The target is an anti-sigma factor antagonist from Cyanophyceae: MITYRKGNSVLIQPKGHLDLEGGMTLKHKLTEVICDRHDLCIVDLTEVEFIDSAGLTALIYGLNLALENGCRLTLHNPHPSVKLVFEITQLDQVFEIVESTQLEQDFSAMPELIFTAVPLVSAA

The starting binder is a nanobody, numbered sequentially rather than by an antibody scheme: QVQLQESGGGLVQPGGSLRLSCAASGSISSYILMGWYRQPPGKQREWVATIYSNGTLMYADSVKGRFAISRDNAKNTVYLQMNDLKPEDTAVYYCNALSLRGDSWGQGTQVTVSS

Structure prediction before any mutation:
């Protein structure tokens, strides 16, 4: 699973199947990224060919975690089969879904902040 | 949090049938989906079947044509009808429900297909 960081934004690119195994991997990555206090987390679904209930669980978990942490979660470029699952579950009314043609290029063109070690102050 | 309780598992001969039930402690009409997973001996848990809130049904290829998922909203219960059972269907079967608040799992029910 490819991850790009730029400033306070993250781009995650899962591939293949968001099933029990792929969904668990995505859930762990979303947890890591969102808990690092990013303002925007982009999940690029361009290379995702299949999603089942475990994949949906991971995305809903990520959404709830993003809401709790003040992070905006966006889903980009779902294949028609994945988009159908969002429609039959009405999750297309819940998730922010974006169609983008040059997502990786647009993300890479954003100003790159040198992430230096800044002490993280934990909020309890 | 809704609690899920599976029942209906047991020992059955190849070619036999079982019906699993998953009773929910609250209304199931509010869930995005409910479904069944199974964990065969020594293997990872795998997806079996899903019923979506709009009534759409989906099945794993290994059970298509043999298993049928259904629900009874008045009883807050989801069923898995398992026909033409094979030894490879031997597993602990888990009920799963997903809402916008997260997922819930039952404790599982053992299904053993053996001659």
């Amino acid at each position: 699973m490819i991850t790009y960081r730029k400033g306070n934004s993250v781009l995650i690119q899962p591939k293949g199947h968001l099933d029990l195994e792929g969904g668990m991997t995505l859930k762990h990555k979303l947890t890591e990224v969102i808990c690092d206090r990013h303002d925007l987390c982009i999940v690029d679904l361009t290379e995702v060919e299949f999603i089942d209930s475990a994949g949906l669980t991971a995305l809903i978990y990520g959404l709830n975690l993003a809401l709790e942490n003040g992070c905006r979660l966006t889903l980009h470029n779902p294949h028609p089969s994945v988009k159908l699952v969002f429609e039959i579950t009405q999750l297309d009314q819940v998730f922010e879904i974006v169609e983008s043609t040059q997502l990786e290029q647009d993300f890479s063109a954003m100003p790159e902040l040198i992430f230096t070690a800044v002490p993280l102050v934990s909020a309890a | 949090q809704v609690q899920l309780q599976e029942s209906g598992g047991g020992l059955v001969q190849p070619g036999g049938s079982l019906r699993l039930s998953c009773a929910a402690s609250g209304s199931i009409s509010s869930y995005i989906l409910m479904g069944w997973y199974r964990q065969p001996p020594g293997k990872q848990r795998e997806w079996v079947a899903t019923i979506y809130s709009n009534g759409t049904l989906m099945y794993a290829d290994s059970v298509k044509g043999r298993f049928a998922i259904s629900r009874d909203n008045a009883k807050n219960t989801v069923y898995l009808q398992m026909n033409d059972l094979k030894p490879e269907d031997t597993a602990v079967y888990y009920c799963n429900a997903l809402s916008l608040r997260g997922d819930s799992w039952g404790q599982g029910t053992q299904v053993t297909v053996s001659s």

The site is largely helical and hydrophobic. The nanobody's CDR1 meets target S53, T89 and L91, its CDR2 lies against V85, I88 and T89, and its CDR3 covers L56, T57, I60, N64 and V94. Framework residues reach target L20, S53 and A54.

Nothing here has been assayed: the structures and all effects on binding come from a model. Each variant is built from, and compared with, the best design so far, which we call the incumbent.

## Variant 1

We begin with I32L in CDR1 and Y52F, T56F and L57T in CDR2. Together they are predicted to improve binding greatly.

The pose shifts. Binder residue 32 leaves target T89 and L91 for I60 and V94, while F52 settles against target L56, T89 and L91, a mostly nonpolar patch that plausibly suits a ring without a hydroxyl. Binder F56 adds target T89 to its contact with I88; position 57 stays unengaged. Binder T50 replaces Y37 in hydrogen bonding to target S53. We cannot divide the credit, and all four changes enter the incumbent.

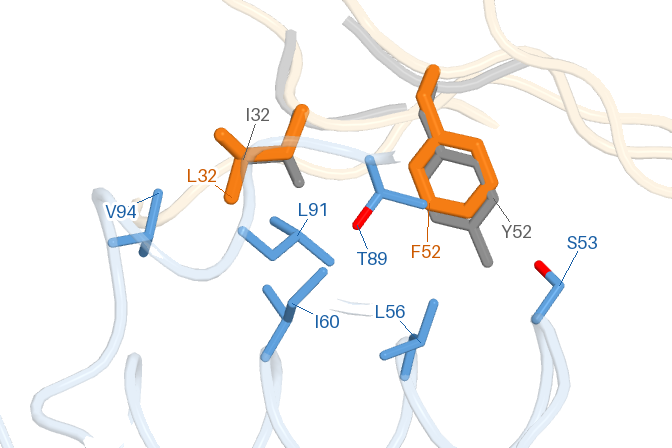
Y52F and I32L near target L56, I60, T89, L91 and V94, with the old binder laid onto the new pose; old side chains are gray, new ones orange and target residues blue. Here and below, any dashes link polar atoms that lie close in one sampled model; the text follows the consensus of the predictions, so the two can differ.

## Variant 2

Next comes L32I alone in CDR1, which is predicted to impair binding severely.

Leucine rests against target I60 and V94; with isoleucine, the model finds no reliable placement for the binder. The two are equally large and similarly hydrophobic, so shape is the likely issue: branching next to the backbone may fit this pose poorly. L32 stays.

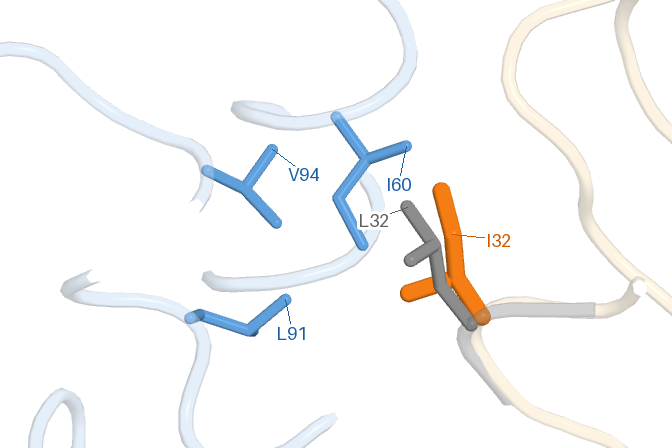
L32I beside target I60, L91 and V94, with the variant laid onto the earlier pose.

## Variant 3

This variant combines L32F, T50S, L100G and G102D. The prediction is much weaker binding.

No dependable complex emerges. In CDR3, glycine removes the leucine that covers target L63, L67 and V94. In CDR1, phenylalanine may crowd target I60, and in CDR2, serine keeps a hydroxyl for target S53 but loses a methyl. Any of these could contribute.

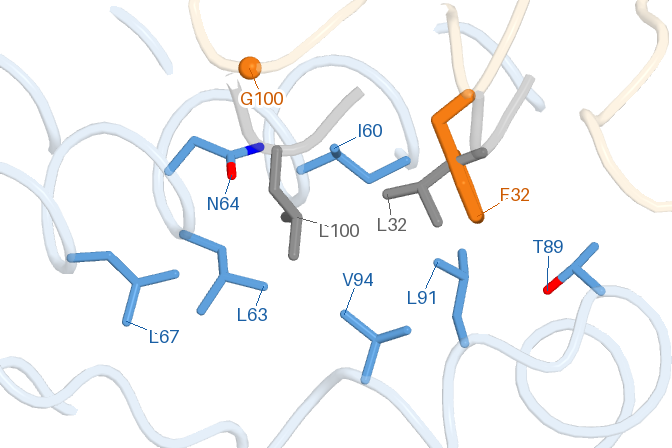
L100G and L32F with target I60, L63, L67 and V94.

## Variant 4

Now take G102F in CDR3. It is predicted to impair binding.

The ring, like the glycine before it, only grazes target N64, while binder S99 loses its backbone hydrogen bond to that residue. Perhaps glycine allows a loop shape that supports the bond.

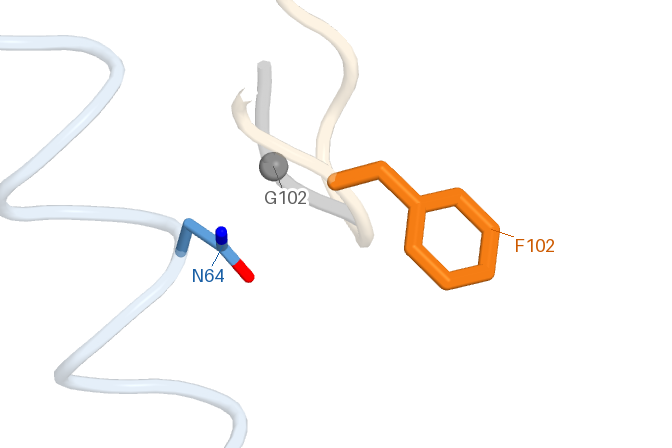
G102F near target N64.

## Variant 5

With F52Y, M58K, R101F and D103E, predicted binding falls sharply.

The binder's position becomes uncertain. Tyrosine returns a hydroxyl to the patch at target L56, T89 and L91, and lysine puts a charge where CDR2's methionine lies against target D52 and S53. The two CDR3 changes replace residues with little contact, so CDR2 is the more obvious suspect, though nothing isolates it.

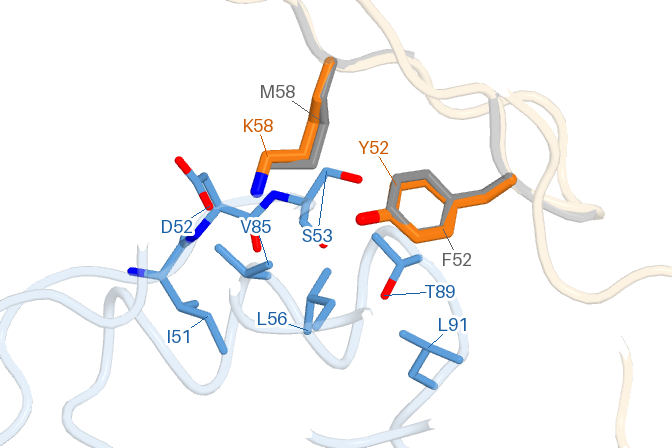
F52Y and M58K near target D52, S53, L56, T89 and L91, with the variant laid onto the earlier pose.

## Variant 6

Here the changes are L33G, F52Q, F56N and L98S, and they are predicted to impair binding heavily.

Each swaps a hydrophobic side chain for something small or polar. The binder's leucines had covered target I60, and its rings target L56, I88, T89 and L91. Losing so much nonpolar surface probably explains why no convincing pose remains.

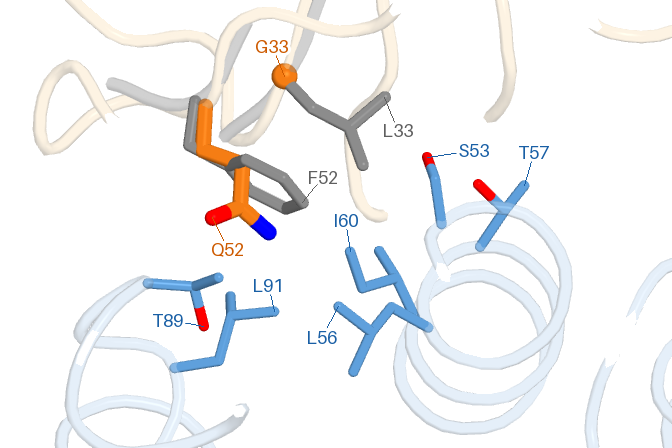
F52Q and L33G near target L56, I60, T89 and L91, with the variant laid onto the earlier pose.

## Variant 7

What about L33H, F52V, S99Y and L100F? Binding is predicted to suffer badly.

The model cannot settle on a complex. Valine may be too short to replace the ring against target L56 and L91, histidine brings polarity beside target I60, and two aromatics may crowd CDR3 where it meets target L63 and N64.

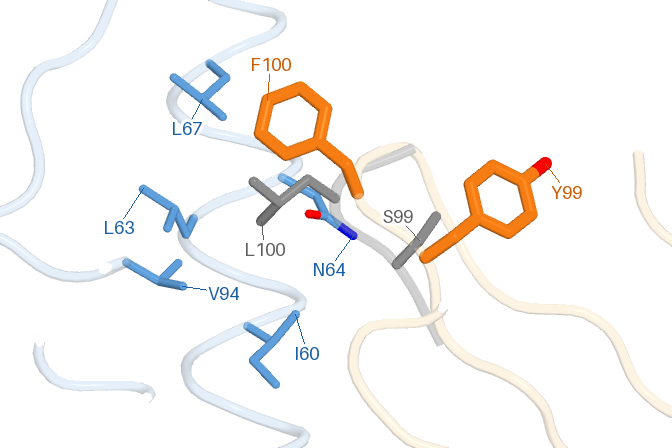
L100F and S99Y near target L63, N64, L67 and V94, with the variant laid onto the earlier pose.

## Variant 8

We turn to L32V, F56Y, L100Q and R101Q, a set predicted to impair binding strongly.

The docking is unreliable. Binder L32 and L100 both touch target V94, so shortening one and making the other polar could weaken that hydrophobic cluster from two sides. Valine also shares isoleucine's early branch.

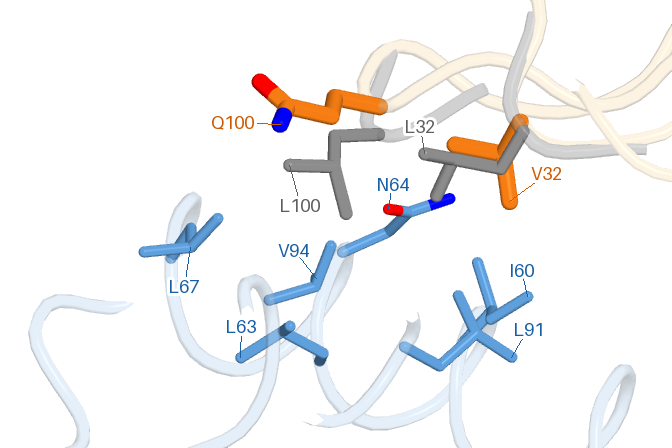
L100Q and L32V near target I60, L63, L67 and V94, with the variant laid onto the earlier pose.

## Variant 9

L33D, N54D, S99A and L100F come together here. The model predicts weaker binding.

The nanobody adopts a different pose. Its D33 forms a salt bridge with target K27, where L33 had touched I60. Binder residue 54 abandons target I88 and Q90 for M24 and a hydrogen bond to H28. Binder F100 moves onto target T57 and I60, and A99 merely brushes target N64. The new contacts apparently fail to repay those lost.

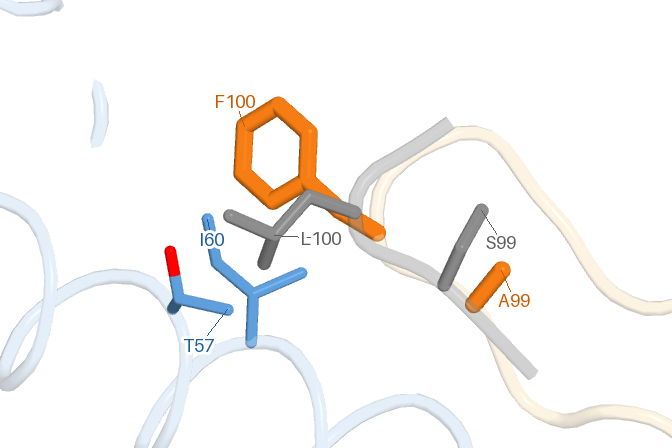
L100F and S99A with target T57 and I60, the old binder laid onto the new pose.

## Variant 10

For F56T, M58K, L98M and R101F, the model forecasts a large loss of binding.

It offers no trustworthy arrangement. Threonine removes a ring from target I88 and T89, lysine again replaces methionine beside target D52, and a more flexible chain now faces target T57 and I60. The contacts do not single out a cause.

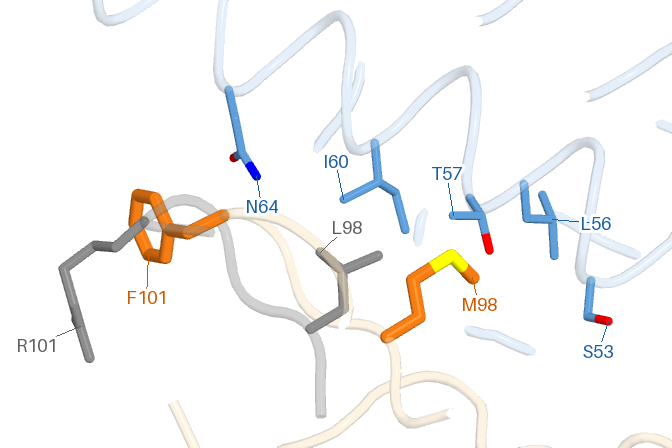
L98M and R101F near target T57, I60 and N64.

## Variant 11

The next change is L98V, alone in CDR3. It is predicted to improve binding.

Leucine touches target T57 and I60, whereas valine keeps only I60, so added contact is not the explanation. A compact, branched hydrophobe may seat more comfortably against the helix or steady the loop. V98 joins the incumbent.

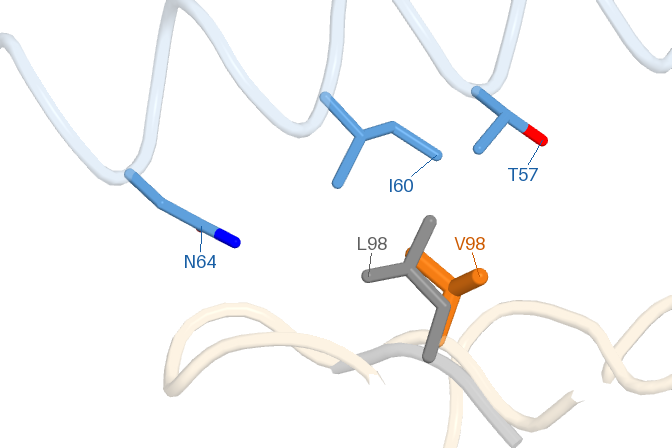
L98V beside target T57, I60 and N64.

## Variant 12

Consider L32Q, F56S, V98N and R101V. These are predicted to impair binding greatly.

Binder L32 now lies among target I60, L91 and V94, and V98 also meets I60. Polar amides are likely poor partners for those side chains, and serine removes the ring beside target I88. The model places this variant with little confidence.

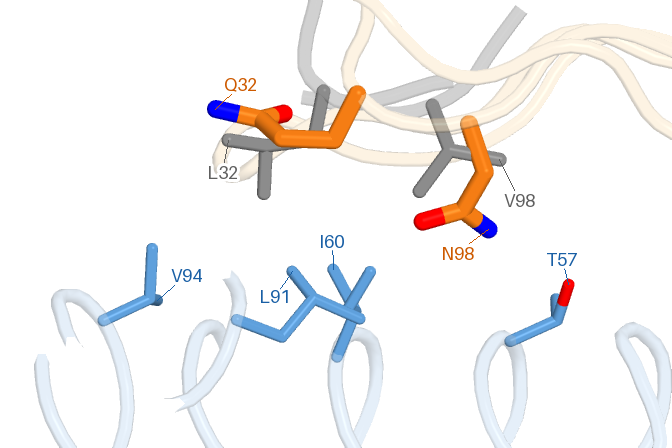
L32Q and V98N near target T57, I60, L91 and V94.

## Variant 13

Under L33W, N54D, S99P and L100Y, predicted binding drops steeply.

No pose is well supported. Aspartate lacks the donor with which binder N54 can hydrogen bond to the backbone of target I88. Proline may distort CDR3 at its backbone bond to target N64, and the larger rings may not fit beside target I60 and L63.

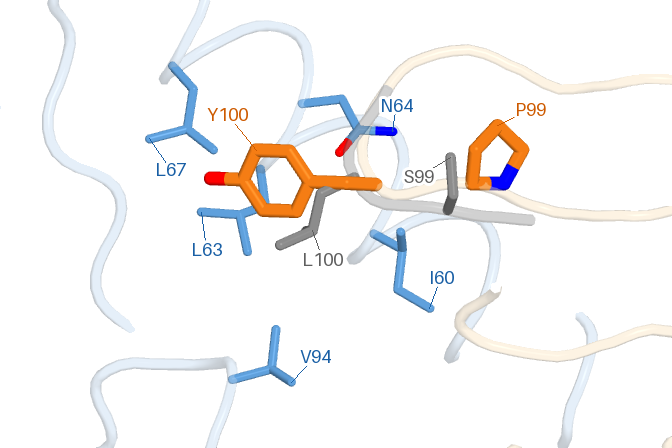
L100Y and S99P near target I60, L63 and N64, with the variant laid onto the earlier pose.

## Variant 14

N54W changes a single CDR2 residue and is predicted to impair binding drastically.

Asparagine hydrogen bonds to the backbone of target I88 and leans against Q90. With tryptophan, the complex is no longer reliably defined. Taken with the aspartate variants, this suggests the spot suits a small, neutral hydrogen bond donor.

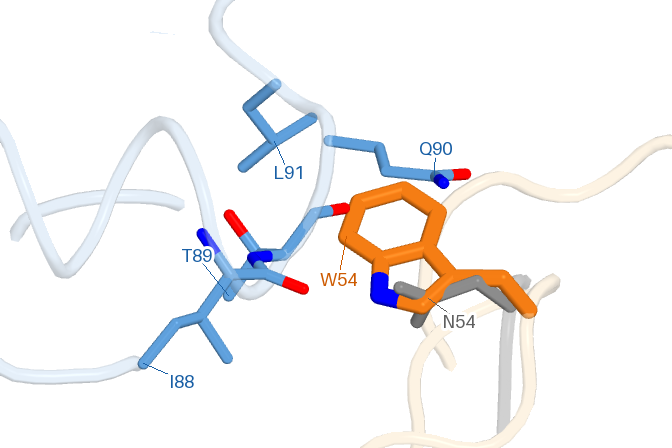
N54W near target I88, T89, Q90 and L91, with the variant laid onto the earlier pose.

## Variant 15

Now we have F56T, M58F, V98F and R101G. Much poorer binding is predicted.

The binder finds no clear seat. A ring at 98 may overfill the space against target I60, given that shrinking leucine to valine helped. Another ring, replacing methionine beside target D52, may add to the trouble.

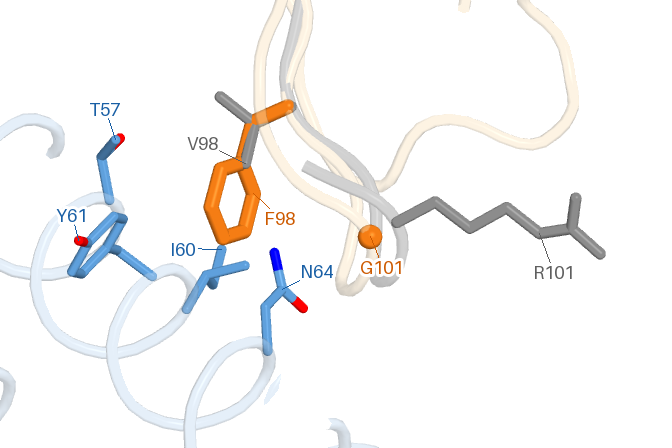
V98F and R101G near target T57, I60, Y61 and N64.

## Variant 16

This variant carries F56T and T57L in CDR2, with R101K and D103E in CDR3. The combination is predicted to improve binding.

Binder T56 gives up contact with target T89 but hydrogen bonds to the backbone of I88. Binder E103 forms a salt bridge with target K27, which the shorter aspartate did not. L57 remains unengaged, and K101 only skims target N64. Elsewhere, binder Y37, N54 and V98 gain contact with target A54, T89 and T57, respectively. The new polar bonds are plausible contributors, but neither is isolated, and both F56T and D103E also occur in variants that fared poorly. All four changes are kept.

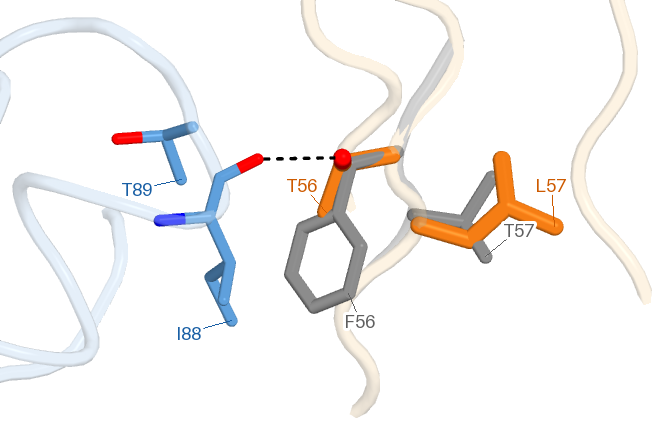
F56T and T57L with target I88 and T89.

## What this target wants

Variant 16 is the best design overall, predicted to bind far better than the start: QVQLQESGGGLVQPGGSLRLSCAASGSISSYLLMGWYRQPPGKQREWVATIFSNGTLMYADSVKGRFAISRDNAKNTVYLQMNDLKPEDTAVYYCNAVSLKGESWGQGTQVTVSS

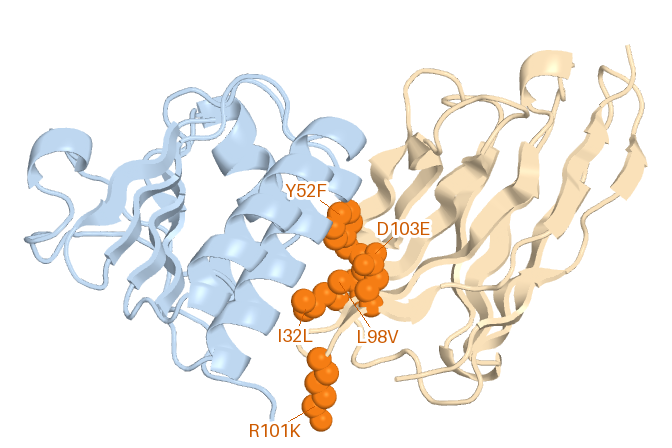
The whole final complex, with the target pale blue, the binder pale orange and side chains that differ from the start as orange spheres.

Positions 56 and 57 are back to their starting residues, leaving I32L, Y52F, L98V, R101K and D103E.

The predictions favor a closely fitted hydrophobic center. Binder L32 and the compact V98 meet target I60, F52 covers target L56, T89 and L91, and L100 rests on target L63. Single changes support the choices at 32 and 98; the evidence for 52 and 100 comes from combinations.

Around that center, they favor well-placed polar partners: binder N54 and T56 for the backbone of target I88, T50 for target S53, the backbone of S99 for target N64, and an acid at 103 long enough to reach target K27.

They argue against isoleucine at 32, bulky rings at 54 or 102 and, less directly, polar replacements in the hydrophobic center. On this surface, the shape of a side chain appears to matter as much as its hydrophobicity.